Design review of a nanobody against an archaeal HTH asnC-type domain-containing protein

The target is an HTH asnC-type domain-containing protein from Archaea.

Target sequence, possibly a single domain: MNQRILKLLKMDGKMTYREIASKLRRSPSTVRDRIRRMEDYEVILGYAAIVNNEQMGMQADAIVLANLAENVTAKELRTLQEVDGVMEVLMVSGGKRVMVRLHAPDNRALDAIISNALAPLGLKDMDVRIVLESLMRFPGV

Starting nanobody, numbered sequentially rather than by an antibody scheme: QLQLVESGGGLVQAGGSMRLSCAASRNIKLFYMGWHRQAPGKQRELVAKIAASILNYADSVKGRFTISRDNTKNTVYLQMNSLKVEDTAVYYCAAFDLRNLRWYWGQGTQVTVSS

Here is the predicted structure of the unmutated complex.
Amino acid sequence: MNQRILKLLKMDGKMTYREIASKLRRSPSTVRDRIRRMEDYEVILGYAAIVNNEQMGMQADAIVLANLAENVTAKELRTLQEVDGVMEVLMVSGGKRVMVRLHAPDNRALDAIISNALAPLGLKDMDVRIVLESLMRFPGV
Amino acid sequence: QLQLVESGGGLVQAGGSMRLSCAASRNIKLFYMGWHRQAPGKQRELVAKIAASILNYADSVKGRFTISRDNTKNTVYLQMNSLKVEDTAVYYCAAFDLRNLRWYWGQGTQVTVSS
């Protein structure tokens, strides 16, 4: 049952307990208790709006692949969550082990994030790839 | 807005030590903090900075200068040891705001190293 609840919430995070219960042929109280338990045990990490950044004036979208200086750990990289325009930070396999997804109003602002927030933290050998088109925008995959 | 006020500058003999302080008008937790300097007739240059826990120094000051911060006092320090005449400059505190991506600068404090 928990996986069926999660599939519904992945498609529509605003579904009510009653709507989920109706689709699964269960009681609303059972659905509520399962969801609360999944939240308490961090099976569900949170809920967020998916925003059309182009409509919010974010015209530049980039992926940065980088190496790390020797003294940079995950603790320092988590500071990037506070940086406006940093949307995602991943440790990845291969030669360059860090991926950063950036949204910015324009290319000048994008360069400012790279020069003033990423480089000082110890990201180096950065390979900046401009995203030309987003073919799928939904999180949860 | 963030206001930065430097203090601790002055006259010192070569080989001496001095500590600069930079008081911020509000919490600096979400800022990269640093010190820059400008000698007469020269461009402003980076001296030292803190990005989270990552310290960076200009080559000319490595081993002699130490940057530190105290988030509870909203203050950044620059400990300058083994001072040289070449270190004579106006020293500026700088802050980069991670959330609005803007730079803030202090008014500067004069450091003069006499031979």
């Amino acid at each position: 049952m928990n996986q069926r609840i999660l599939k519904l919430l992945k498609m529509d995070g605003k579904m009510t307990y009653r709507e989920i219960a109706s689709k699964l042929r269960r009681s609303p109280s059972t659905v509520r208790d399962r969801i609360r338990r999944m939240e308490d045990y961090e099976v569900i990490l949170g809920y967020a709006a998916i925003v059309n950044n182009e409509q919010m004036g974010m015209q530049a979208d980039a992926i940065v692949l980088a190496n790390l200086a020797e003294n940079v750990t995950a603790k320092e990289l988590r500071t990037l969550q506070e940086v406006d325009g940093v949307m995602e930070v991943l440790m990845v396999s291969g030669g360059k082990r860090v991926m950063v997804r950036l949204h910015a109003p324009d290319n000048r602002a994008l360069d400012a994030i790279i020069s003033n927030a990423l480089a000082p933290l110890g990201l180096k050998d950065m390979d900046v790839r401009i995203v030309l088109e987003s073919l799928m925008r939904f999180p949860g995959v | 807005q963030l206001q930065l006020v430097e203090s601790g500058g002055g006259l010192v003999q070569a080989g001496g030590s001095m500590r600069l302080s930079c008081a911020a008008s509000r919490n600096i937790k979400l800022f990269y903090m640093g010190w820059h300097r400008q000698a007469p007739g020269k461009q402003r240059e980076l001296v030292a900075k803190i990005a989270a826990s990552i310290l960076n120094y200009a080559d000319s000051v490595k081993g002699r200068f130490t940057i530190s911060r105290d988030n509870t006092k909203n203050t950044v320090y620059l400990q300058m040891n083994s001072l040289k005449v070449e270190d004579t400059a106006v020293y500026y505190c700088a802050a980069f705001d991670l959330r609005n991506l803007r730079w803030y600068w202090g008014q500067g404090t004069q450091v003069t190293v006499s031979s």

Nothing here has been assayed; all structures and effects on binding are a model's predictions.

The first candidate, Y32N in the nanobody's CDR1, is predicted to bind about as well as the starting design. The tyrosine lies against target N116, A117 and P120 and hydrogen-bonds to the backbone of A117. Asparagine gives up those contacts and bonds to the backbone of target N116, which may offset the loss. The starting design remains the baseline, the best design so far, on which each candidate is built and against which it is judged.

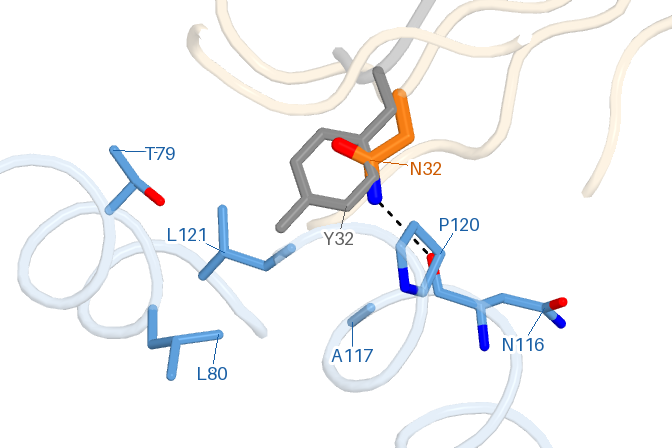
Y32N is shown with the old side chain in gray, the new one in orange, and target residues including N116, A117 and P120 in blue. In every panel, a dashed line is a polar contact in that particular model; only those that persist from model to model count as bonds in the text.

A51Y, in CDR2, is expected to be a much weaker binder. The alanine's methyl group rests on target P120 and L121, and with tyrosine there the model cannot place the nanobody reliably. An aromatic ring probably needs more room than this nonpolar contact allows, and A51 stays.

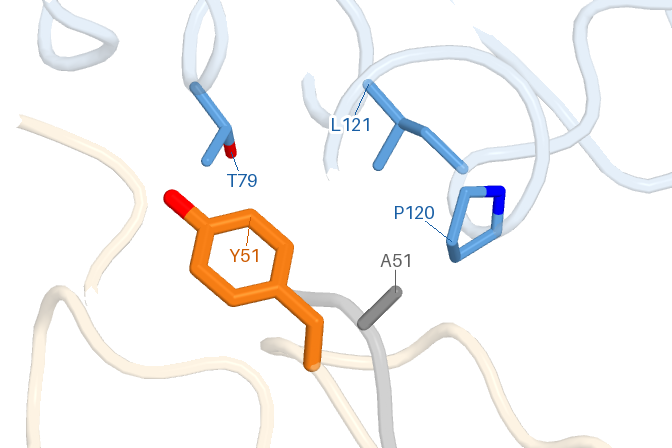
A51Y is overlaid on the baseline pose beside target T79, P120 and L121.

With S53W, also in CDR2, computed binding goes down sharply. The serine hydrogen-bonds to target E76, whereas the tryptophan candidate has no dependable pose. Losing a hydroxyl suited to the carboxylate, adding a bulky ring, or both could be responsible.

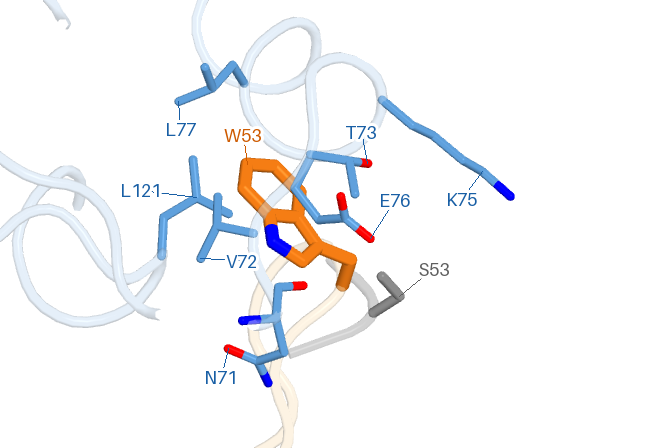
S53W is laid onto the baseline pose among target residues including V72, K75 and E76.

The CDR3 replacement R102E leaves predicted binding essentially unchanged. Neither arginine nor glutamate keeps a steady contact with the target, which likely explains why even a charge reversal matters so little. The baseline keeps R102.

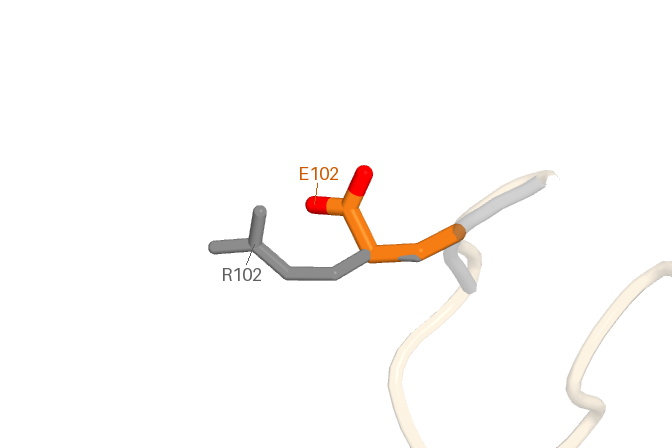
R102E is shown with no target residue near enough to draw.

I54T is predicted to weaken binding greatly. This CDR2 isoleucine reaches from N71 and V72 in a target loop to the helical residues E76 and L121. Threonine keeps the branched shape but is shorter and more polar, and its candidate's pose is uncertain. The patch seems to need the fuller hydrocarbon surface of isoleucine.

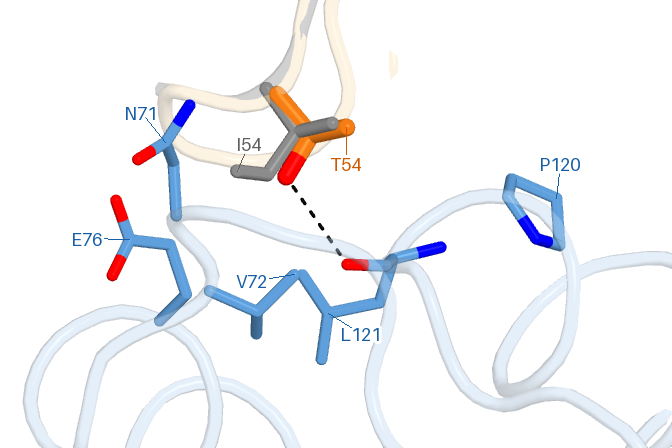
I54T appears with target N71, V72, E76, P120 and L121.

By the model, F96L in CDR3 is far less likely to bind. The phenylalanine sits against N116 and A117 on a target helix, and no convincing complex emerges with leucine. Since both side chains are hydrophobic, the ring's reach or flat face may be what counts.

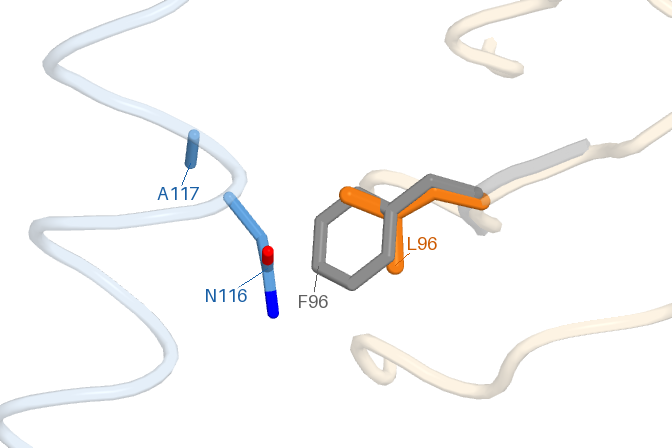
F96L is superimposed on the baseline pose next to target N116 and A117.

Back in CDR2, A51L is predicted to bind much worse. Leucine is chemically a reasonable partner for target P120 and L121, which the alanine touches, yet the model finds no reliable arrangement for it. Taken with the tyrosine result, this suggests a size limit at binder position 51.

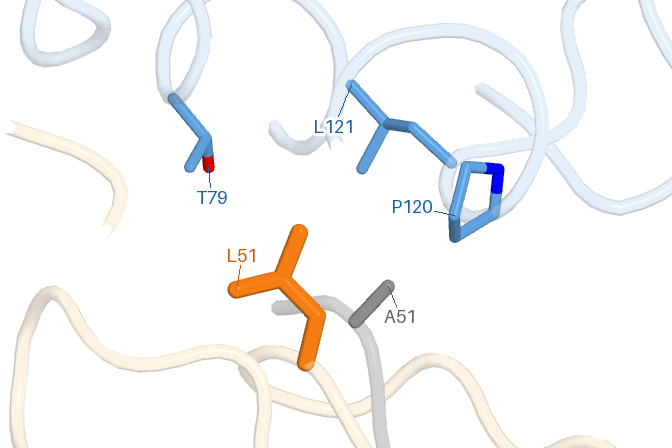
A51L is overlaid on the baseline pose with target T79, P120 and L121.

Computed binding falls steeply with W103P. The tryptophan, at the end of CDR3, leans on target N116, while the proline candidate cannot be positioned with confidence. Proline removes a broad ring, restricts the backbone and lacks an amide hydrogen, so the cost may lie in loop shape as well as lost packing.

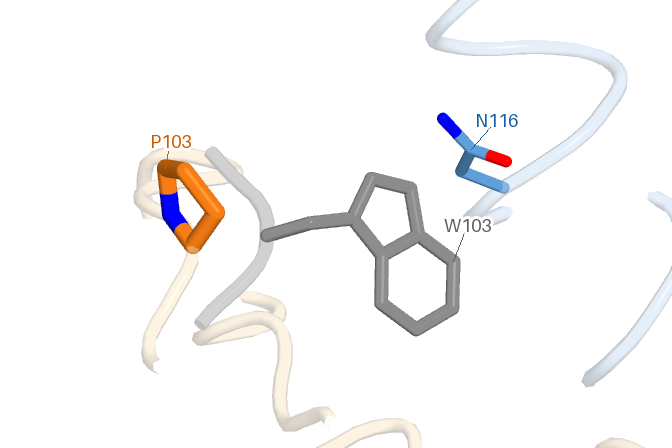
W103P is shown beside target N116.

Y32S is expected to be a far weaker binder. Serine has little surface to stand in for the tyrosine against target N116, A117 and P120, and its pose is unresolved. Loss of the ring cannot be the whole reason, since asparagine is tolerated. Serine may be too small to make a useful substitute contact.

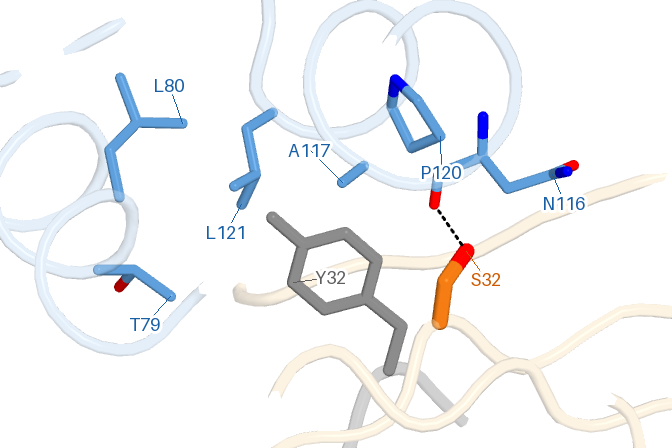
Y32S appears among target residues including N116, A117 and P120.

L98D, in CDR3, is predicted to weaken binding. The leucine contacts target E82 and V83, and its backbone hydrogen-bonds to the backbone of target D84. The aspartate candidate gives no trustworthy pose, but trading nonpolar packing for a negative charge near acidic target residues is a plausible cause.

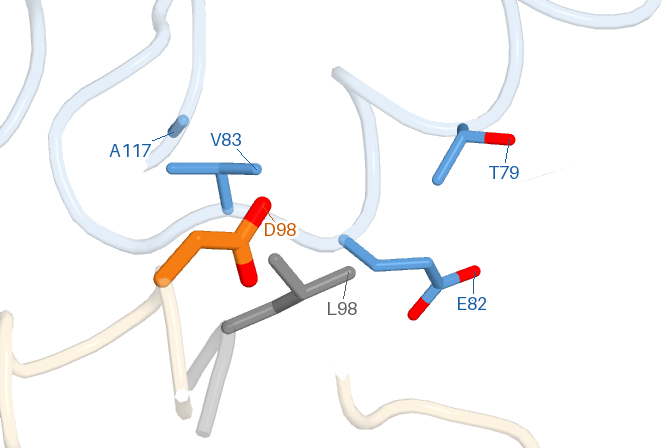
L98D is laid onto the baseline pose near target T79, E82, V83 and A117.

The model rates A52N, in CDR2, as less likely to bind. Alanine nestles against target T79, and with asparagine the nanobody's placement becomes doubtful. The larger amide may be hard to fit, or to supply with hydrogen-bond partners, so close to the helix.

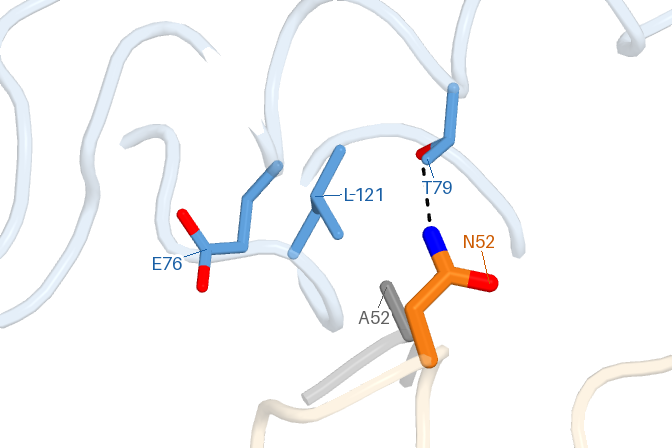
A52N is shown with target E76, T79 and L121.

For L101Y in CDR3, computed binding goes down. The leucine touches target D84 and I113, while the tyrosine's contacts cannot be assigned reliably. A compact aliphatic side chain may suit the surface around target I113 better than a long ring with a polar tip.

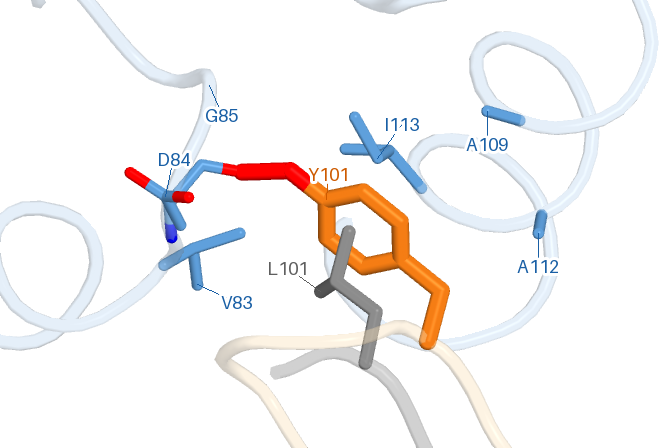
L101Y appears among target residues including D84, A112 and I113.

S53Y is predicted to bind worse. Tyrosine has a hydroxyl, but holds it much farther from the backbone than the serine that bonds to target E76, and no well-defined complex results. As with tryptophan, a large ring appears to be a poor substitute. The baseline is still the starting design.

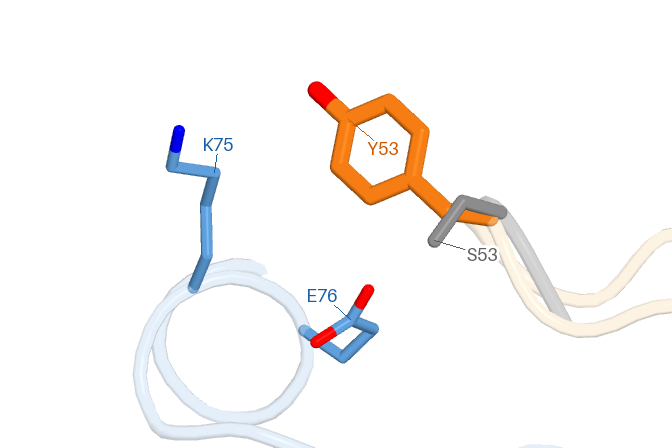
S53Y is shown next to target K75 and E76.

K49N, in CDR2, is predicted to strengthen binding greatly. The lysine lies against target P120 and the asparagine only grazes it, so the contacts do not explain the gain. One possibility is that a neutral, shorter side chain avoids the cost of partly burying a charge beside a nonpolar ring. K49N is carried forward as the new baseline.

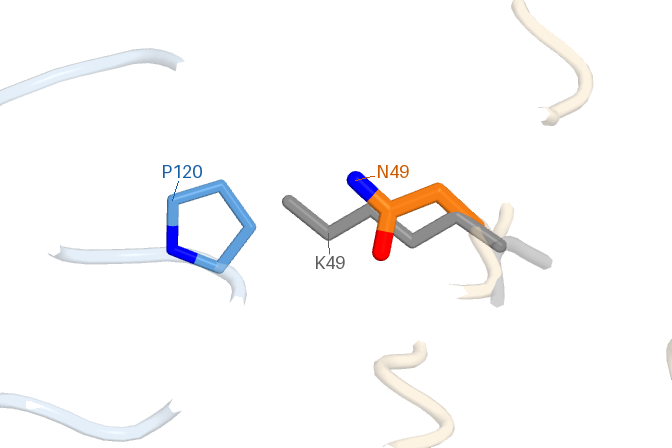
K49N is shown beside target P120.

Built on that baseline, L98F is expected to be a much weaker binder. Here the leucine contacts target V83 and retains its backbone hydrogen bond with target D84; with phenylalanine, the model settles on no clear pose. Since aspartate also fares badly, the site seems to need leucine's shape as well as its nonpolar character, perhaps to let the backbones meet.

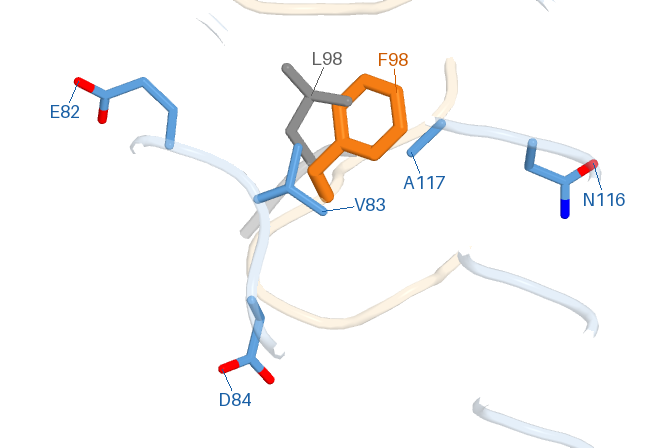
L98F is overlaid on the baseline pose near target residues including E82, V83 and D84.

A52S makes no appreciable difference to computed binding. The alanine's packing against target T79 gives way to glancing contacts with target E76, T79 and L121. Serine is apparently small enough to be accommodated where asparagine is not, but it adds nothing evident, and A52 stays.

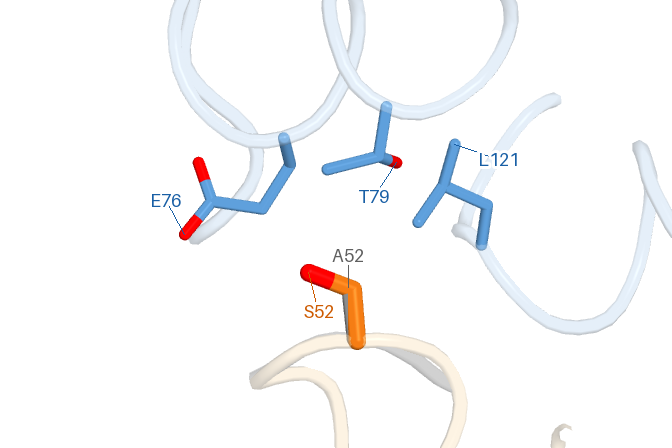
A52S appears with target E76, T79 and L121.

Y32V is predicted to bind better than the baseline. Valine keeps the contact with target P120 but gives up the tyrosine's packing against target N116 and A117, along with its hydrogen bond. CDR2 contacts shift too: binder A52 now meets target K75 and E76, the backbone of binder S53 gains a hydrogen bond to target E76, and binder I54 loses touch with target L121. Valine may offer the proline more nonpolar surface than serine can while letting CDR2 settle differently, although serine and asparagine were tried only without K49N. The baseline becomes Y32V/K49N.

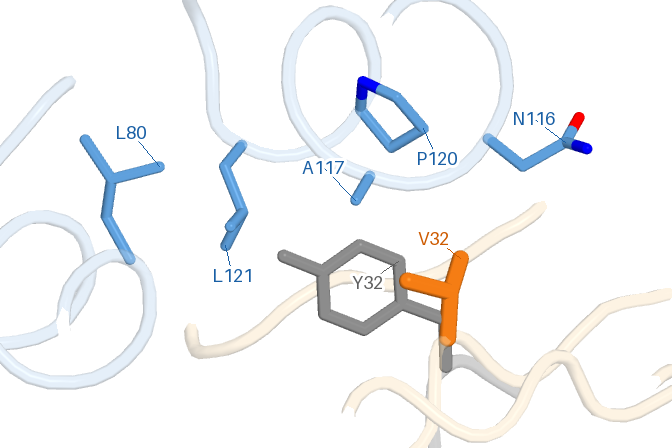
Y32V is shown with target L80, N116, A117, P120 and L121.

With L101I, predicted binding stays about level. Isoleucine touches target D84 and I113 just as leucine does, consistent with a preference for an aliphatic side chain of this size. Elsewhere, binder F96 picks up target A112, and binder R99 forms a salt bridge with target E82 and a hydrogen bond to its backbone. These additions bring no clear benefit, and the replacement is not kept.

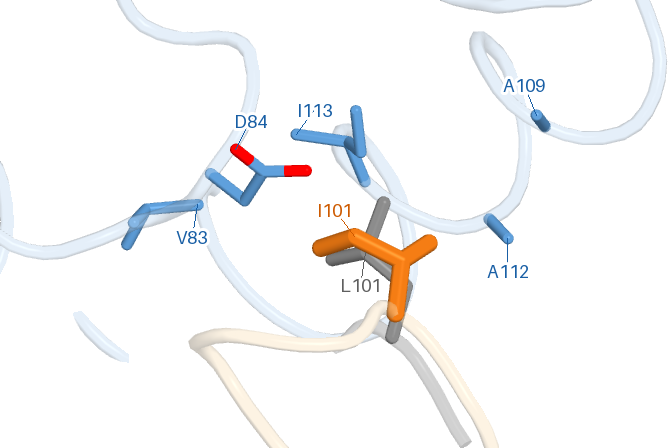
L101I appears with target V83, D84, A109, A112 and I113.

The best design overall is Y32V/K49N, which has a confidently modelled interface and is expected to be a much stronger binder than the starting nanobody.

Final sequence: QLQLVESGGGLVQAGGSMRLSCAASRNIKLFVMGWHRQAPGKQRELVANIAASILNYADSVKGRFTISRDNTKNTVYLQMNSLKVEDTAVYYCAAFDLRNLRWYWGQGTQVTVSS

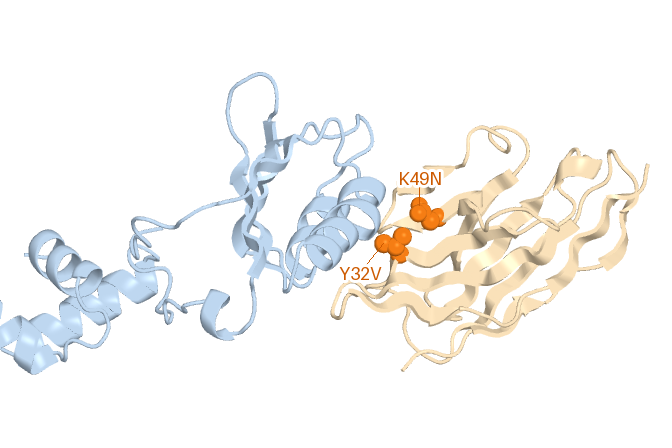
The whole final complex is shown with the target in pale blue, the nanobody in pale orange, and the Y32V and K49N side chains as orange spheres.

The predictions favor a binder that meets target P120 and L121 with compact side chains. Binder V32 and A51 supply the packing, while binder N56 hydrogen-bonds to the proline's backbone. Position 51 does best as alanine, with leucine and tyrosine both costly. At position 32, valine is favored in the presence of N49, while in the starting design asparagine is tolerated and serine is not. Asparagine in place of lysine at position 49 gives the largest predicted gain despite hardly reaching the target.

Around target E76, the model prefers alanine or serine at binder position 52, a hydrogen-bonding serine at 53, and isoleucine at 54 to cover target N71 and V72. In CDR3 it favors the aromatic F96 and W103 against target N116. Binder L98 lies against target V83 and A117 and pairs its backbone with that of target D84, and either leucine or isoleucine serves at 101, beside target I113. Binder position 102 accepts either charge. Binder L30, which touches target E82, and framework R69, which sits near the like charge of target K75, remain untested, as does N56.

The changes to avoid, according to these predictions, are large side chains at binder positions 51 and 53, asparagine at 52, aromatic rings at 98 or 101, loss of the aromatic rings at 96 or 103, and polar substitutes for the hydrophobic residues at 54 and 98. Throughout this interface, the model favors a close match of size and shape over added bulk.